A tryptophan, flanked by an alanine and a valine, was the only aromatic residue at this site on a bacterial high-potential iron-sulfur protein. The binder was a helical miniprotein of 82 residues. All structures and outcomes here were computed predictions, and none came from an assay.

Target sequence: MKTASSSKRTLLKTLLLMLPAALFGQRLSAQERLSEEDQMAKILLYVHDAKEVDISNSAASRYQSSQDCSNCLLFQNSGDEEWAPCSIFQNKLVNKNGWCSAWVLKS

Starting binder: QEEFYIEAFEALVNAGGSKEEIMEAMRGILYNMIEYMEEEVEKASKGEPEEEKEELKKEFEKEIKKLEELHEKLMKEYLKSQ

Predicted structure:
Amino acid sequence: MKTASSSKRTLLKTLLLMLPAALFGQRLSAQERLSEEDQMAKILLYVHDAKEVDISNSAASRYQSSQDCSNCLLFQNSGDEEWAPCSIFQNKLVNKNGWCSAWVLKS
Amino acid sequence: QEEFYIEAFEALVNAGGSKEEIMEAMRGILYNMIEYMEEEVEKASKGEPEEEKEELKKEFEKEIKKLEELHEKLMKEYLKSQ
């Protein structure tokens, strides 16, 4: 039997914790677009286009077609930019037509 | 995991979300994190002997319990400060 149990546990913790460390040379400025493959994007079910939200996923049960980043509290759009920083993703750029499960209506 | 949860809470508070919106969002984030961990445990246990699957499941349950306790503590303290 392969004793991979501790390696798999380490991999799991690495997947949840170590991605930011791999980018430790990054500055706080929001120069990168968030990837849909980013670990945090996967956790929050982020998509660049809200029409592509997987409504069969119970974690996306809050989704409503009126919701996207353009009307989200965390979207830091100062104008009509298609891509703007999102606070929950460490100011990486998200698409204004995107969505994630942390969506909250901008007041 | 706990760091992400706390950072998400701070982002919502700093952005000026209402108490109800923040609590709802944090419950959703907790749910998503648990779902993600469940999926990762299933992938990691695929093809493993039953004893290894049980060991991984126990590690996962410990992490979930820590996250749920953090959620309860943080929301309780937040409500008291409002």

The binder's first two helices faced the target. Each candidate was made from the best design so far and compared with it.

## Candidate 1

With L12→V, the predicted association deteriorated sharply. In the first helix, L12 had packed against the target's L74 and V104, and the valine variant had no reliable bound model. Valine is shorter and less suited to a helix, so lost reach or helix stability may have been the cause.

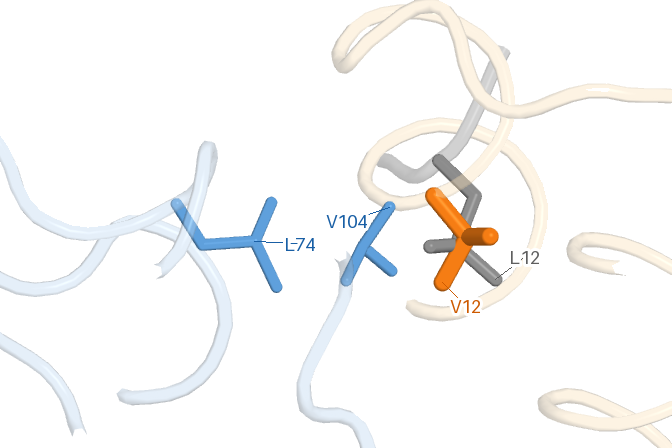
L12→V beside the target's L74 and V104, with the old side chain gray, the new one orange and target residues blue. These views use one predicted model apiece and draw its polar contacts as dashes; only those that persist from model to model count as bonds in the text.

## Candidate 2

E24→D with Y36→H was a probable wash for binding. In the second helix, E24 had only grazed the target's R62, whereas aspartate formed a salt bridge with it. Histidine kept the tyrosine's contact with target I43 but lost Q39. A gain may have offset a loss, and neither change was kept.

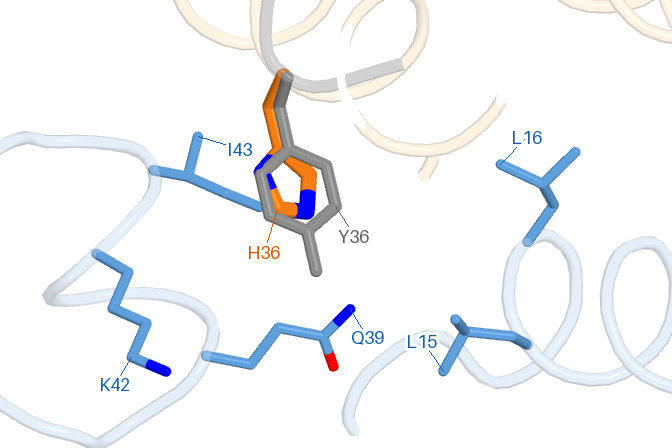
Y36→H near the target's Q39, K42 and I43.

## Candidate 3

The Y31→F variant's predicted affinity stayed level. Removing the hydroxyl from this second-helix residue cost a hydrogen bond to target S58, but the ring still lay against S58 and A59. That bond appeared dispensable, though tyrosine was retained.

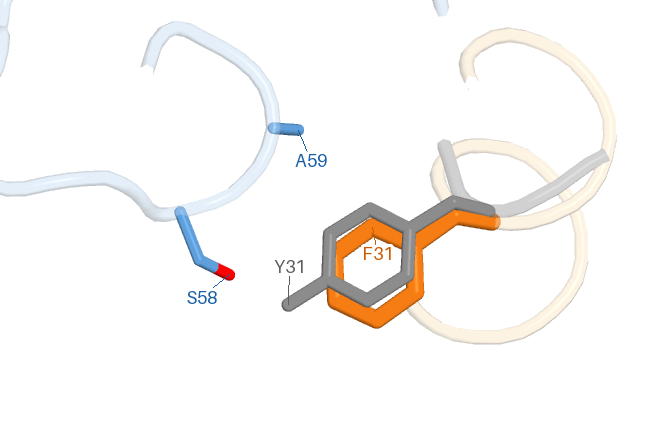
Y31→F beside the target's S58 and A59.

## Candidate 4

Once N32→M was introduced, the modelled interaction weakened greatly. From the second helix, N32 had packed on target I43 and hydrogen-bonded to both its backbone and S101. Methionine is longer and lacks the amide for those bonds, which may explain why no convincing complex emerged.

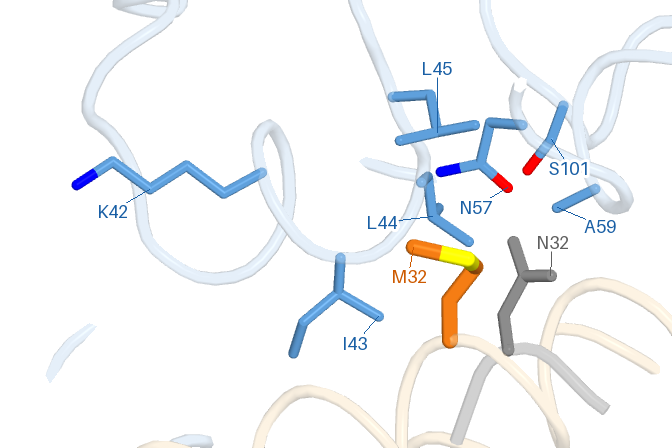
N32→M among the target's I43, L44, L45 and S101.

## Candidate 5

Predicted affinity following A11→D and N32→Q turned out far lower, with no dependable placement on the target. Aspartate put a charge where the first helix's A11 had rested on target S87. Glutamine preserved the amide of N32 but extended it, perhaps too far for the same hydrogen bonds. Either change could have been responsible.

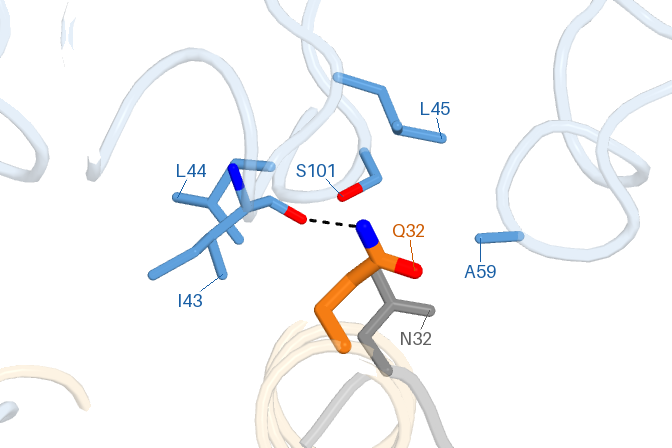
N32→Q near the target's I43, A59 and S101.

## Candidate 6

With E21→L, the computed association deteriorated. Both side chains packed against target V104 from the second helix, so the contacts did not explain the loss. A hydrophobic neighbour was not reason enough to replace a charged residue.

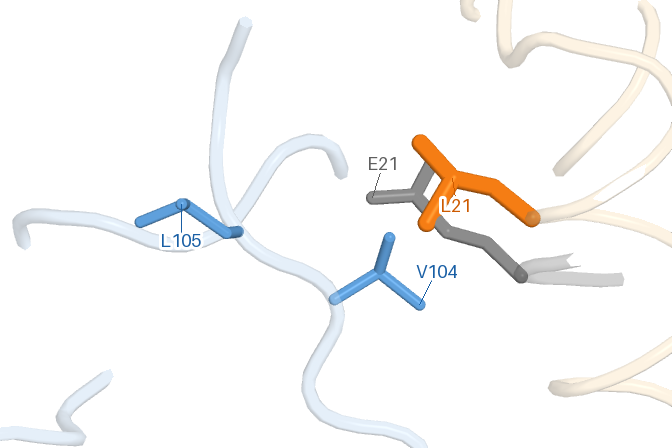
E21→L beside the target's V104 and L105.

## Candidate 7

E55→Q with L56→A probably made no difference to binding. Both positions lay in the third helix and had no lasting contact with the target before or after, which fitted the neutral result. The pair was not carried forward.

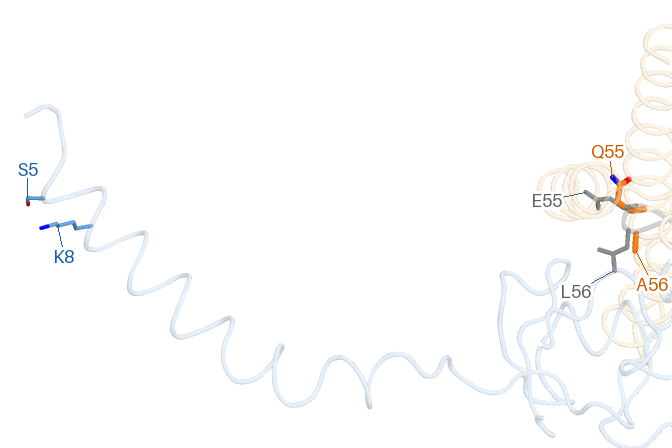
L56→A and E55→Q, shown with the target's S5 and K8.

## Candidate 8

With F4→G and K46→A, predicted affinity sank below that of the best design so far. F4, in the first helix, had covered the target's M40 and L44, while K46, in a loop, had merely brushed target K8. Neither replacement held a contact, and the binder shifted position. Losing the ring from a hydrophobic patch seemed the likelier cause, although it was not tested alone.

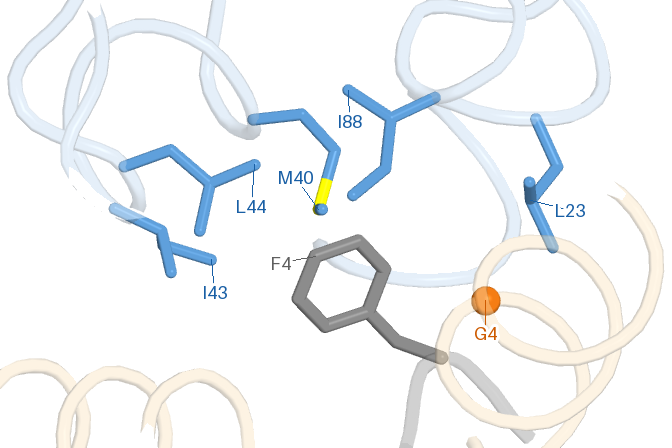
F4→G near the target's M40, I43, L44 and I88.

## Candidate 9

Once A11→T and L12→F were introduced, the modelled interaction persisted at about the same strength. Threonine kept target S87 and added L74. Phenylalanine kept target L74 and V104 and also reached I88 and A102. Position 12 thus seemed to have room for a larger hydrophobic group, but broader contact brought no clear benefit, and both changes were left behind.

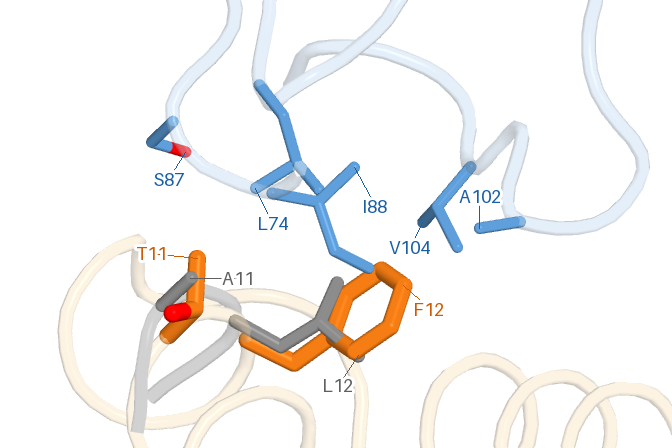
L12→F and A11→T against the target's L74, S87, I88, A102 and V104.

## Candidate 10

Predicted affinity following A11→Y turned out much lower, and the binder found no well-defined position. Alanine had sat against target S87, and threonine had been accommodated there. An aromatic ring was probably too bulky for the gap.

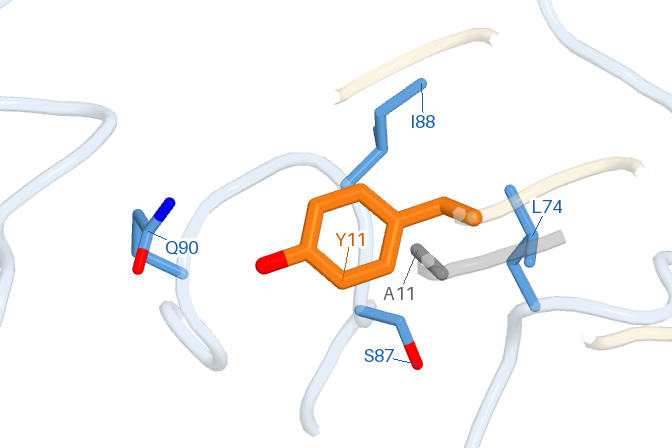
A11→Y near the target's L74, S87, I88 and Q90.

## Candidate 11

With E35→D, the predicted association seemed to hold. The shorter second-helix side chain gave up a faint contact with target S58. The binder's Y31 also lost its hydrogen bond to S58 and its packing on target A59, suggesting some slack at this edge. Glutamate stayed.

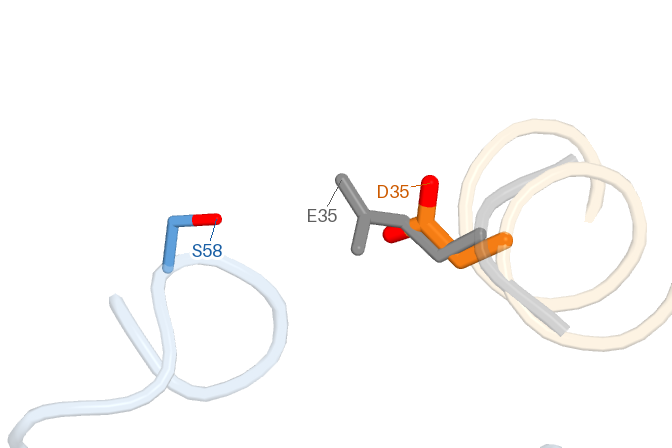
E35→D beside the target's S58.

## Candidate 12

G28→Q brought a large predicted improvement in binding. Glycine had made no steady contact from the second helix. Glutamine reached across to hydrogen-bond with the backbone of target A59 and pack against R62 and S101. It probably filled a vacant space with an amide suited to these polar loops, and replacing glycine may also have steadied the helix. This became the best design so far.

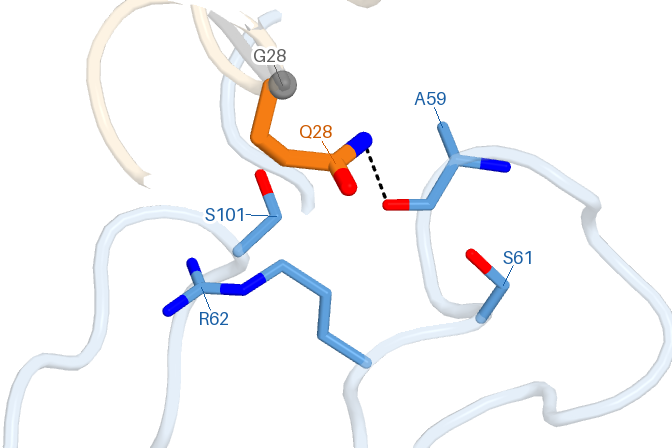
G28→Q among the target's A59, S61, R62 and S101.

## Candidate 13

With A11→F and E59→I, predicted affinity fell far below that of the Q28 design, and no credible complex formed. E59, in the third helix, had not engaged the target. Suspicion therefore fell on the ring crowding target S87, as with tyrosine, though this pair could not isolate it.

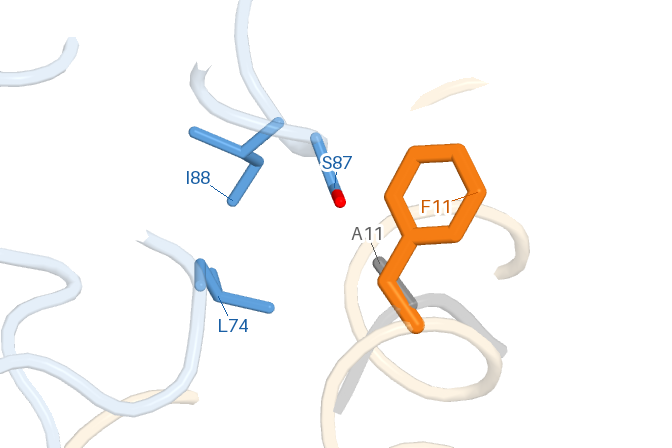
A11→F near the target's L74, S87 and I88.

## Candidate 14

Once E40→D and E48→Q were introduced, the modelled interaction weakened. Neither the second-helix position 40 nor the loop position 48 held a steady contact before or after, although E48 had paired with target K8 in the starting design. Elsewhere, the binder's E7 lost its hydrogen bond to target Q90. Any effect was presumably indirect, and its cause remained unclear.

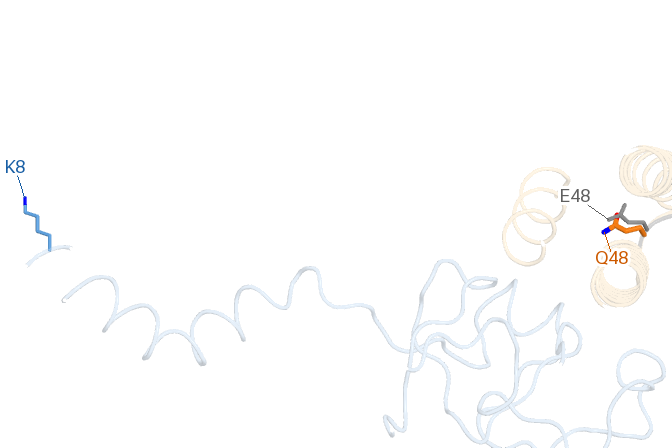
E48→Q, shown with the target's K8.

## Candidate 15

Predicted affinity following E24→H and I29→Y turned out far lower, leaving no trustworthy bound model. In the best design so far, E24 formed a salt bridge with target R62, and nearby I29 packed on target L44 and A102. Histidine removed the negative charge, while tyrosine put a large, polar-tipped ring into a hydrophobic contact. Either or both could have done the damage.

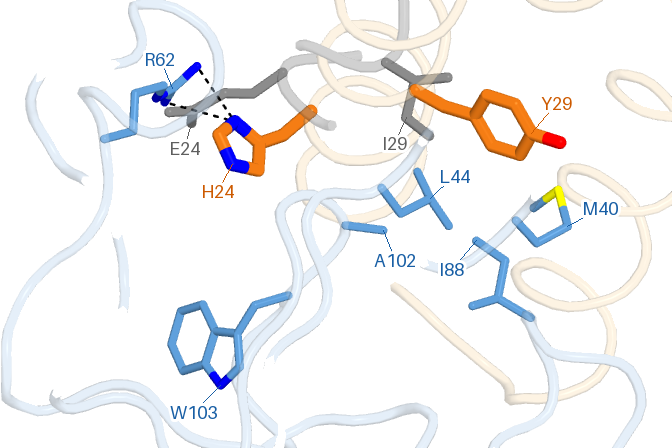
I29→Y and E24→H near the target's L44, R62, A102 and W103.

## Candidate 16

With E7→D, the computed association held about steady. Glutamate had hydrogen-bonded from the first helix to target Q90, which the shorter aspartate scarcely reached. The bond seemed to contribute little by itself, and E7 was left in place.

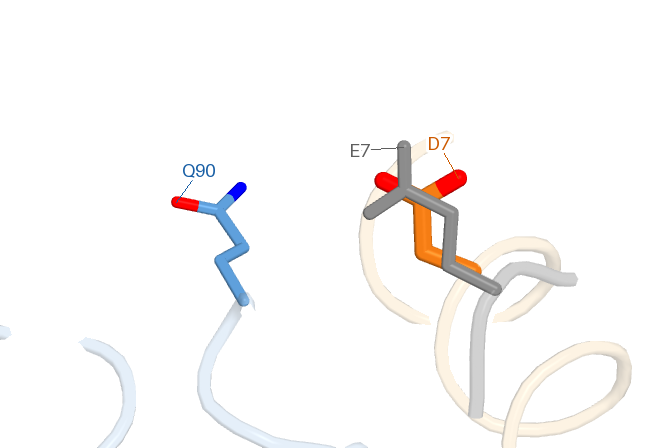
E7→D beside the target's Q90.

## Candidate 17

M33→A was a probable impairment to binding. Methionine and alanine alike only skimmed target I43 from the second helix. However, the binder's L12 lost target V104, and its Q1 and F4 picked up target P20. These distant shifts suggested that methionine helped support the arrangement of the helices.

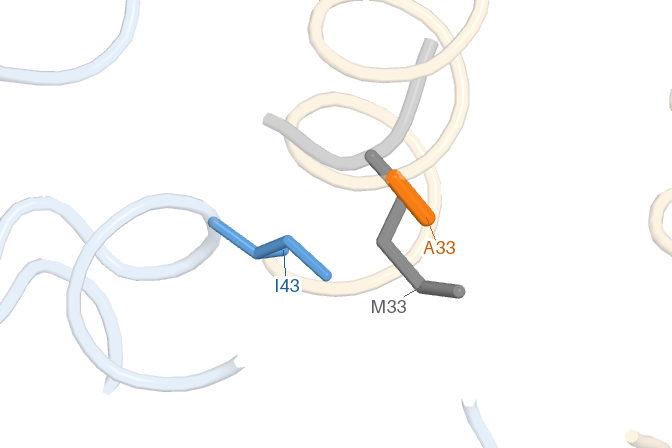
M33→A beside the target's I43.

## Candidate 18

With Q1→M and A25→V, predicted affinity rose above that of the best design so far. At the binder's N-terminus, methionine packed on target I43, which glutamine had only grazed. In the second helix, alanine had lightly touched target R62, A102 and V104, whereas valine settled against A102 and V104.

The binder's F4 also gained target I88, while L12 lost V104 and I29 lost A102. Better filling of hydrophobic surface plausibly explained the gain, but the credit could not be divided. Both changes were carried forward.

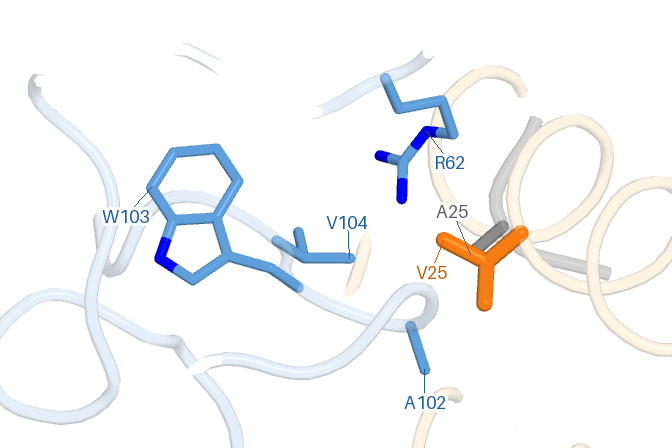
A25→V near the target's R62, A102, W103 and V104.

## Candidate 19

Once A15→I was introduced, the modelled interaction weakened. Isoleucine packed on target L73 as alanine had, but the binder's F4 lost target I88. The branched side chain may have nudged the first helix out of place, and alanine was retained.

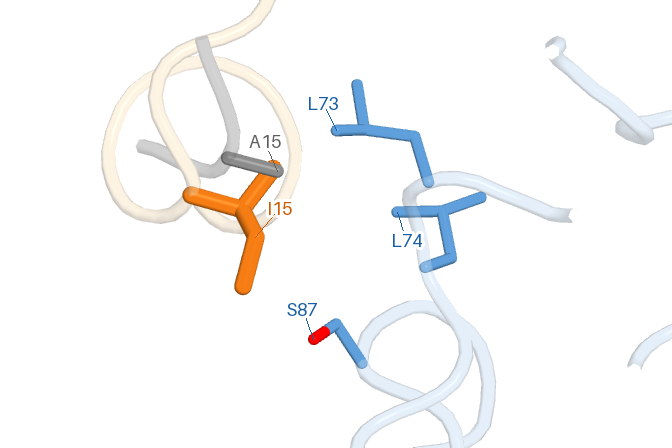
A15→I near the target's L73, L74 and S87.

## The resulting design

The best design overall was candidate 18, carrying Q1→M, A25→V and G28→Q. Its interface was modelled with confidence, and it was predicted to bind far better than the start.

Final binder: MEEFYIEAFEALVNAGGSKEEIMEVMRQILYNMIEYMEEEVEKASKGEPEEEKEELKKEFEKEIKKLEELHEKLMKEYLKSQ

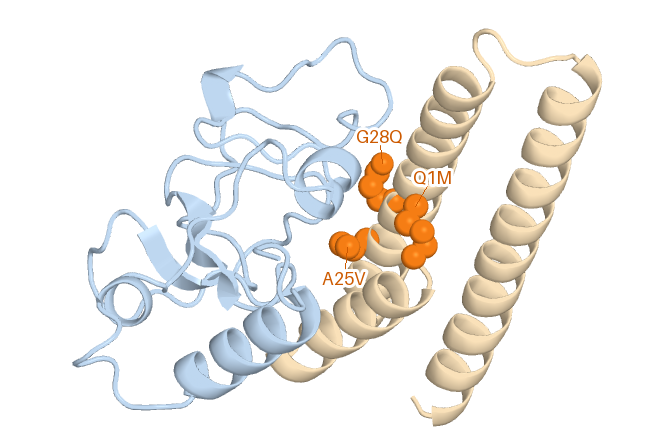
The whole final complex, with the target pale blue, the binder pale orange and the side chains that differ from the start as orange spheres.

## What the target wanted

The predictions favored hydrophobic cover from the binder's F4 on target M40, L44 and I88, from I29 on target L44, and from leucine or possibly phenylalanine at position 12 on target L74. M1 on target I43 and V25 on target A102 and V104 helped as a pair. Small side chains suited binder positions 11 and 15, facing target S87 and L73.

At the polar part of the site, the predictions favored amides. Binder Q28, reaching the backbone of target A59, gave the clearest single gain, and N32 linked target S101 with the backbone of I43. An acid at binder position 24 complemented target R62, though its worth was never isolated. The hydrogen bonds from binder E7 and Y31 appeared optional.

The predictions argued against aromatic rings at binder position 11, valine at 12, isoleucine at 15, leucine at 21, longer side chains at 32 and trimming M33 to alanine. Glycine at 4 and tyrosine at 29 were also suspect, though each was tried only alongside another change.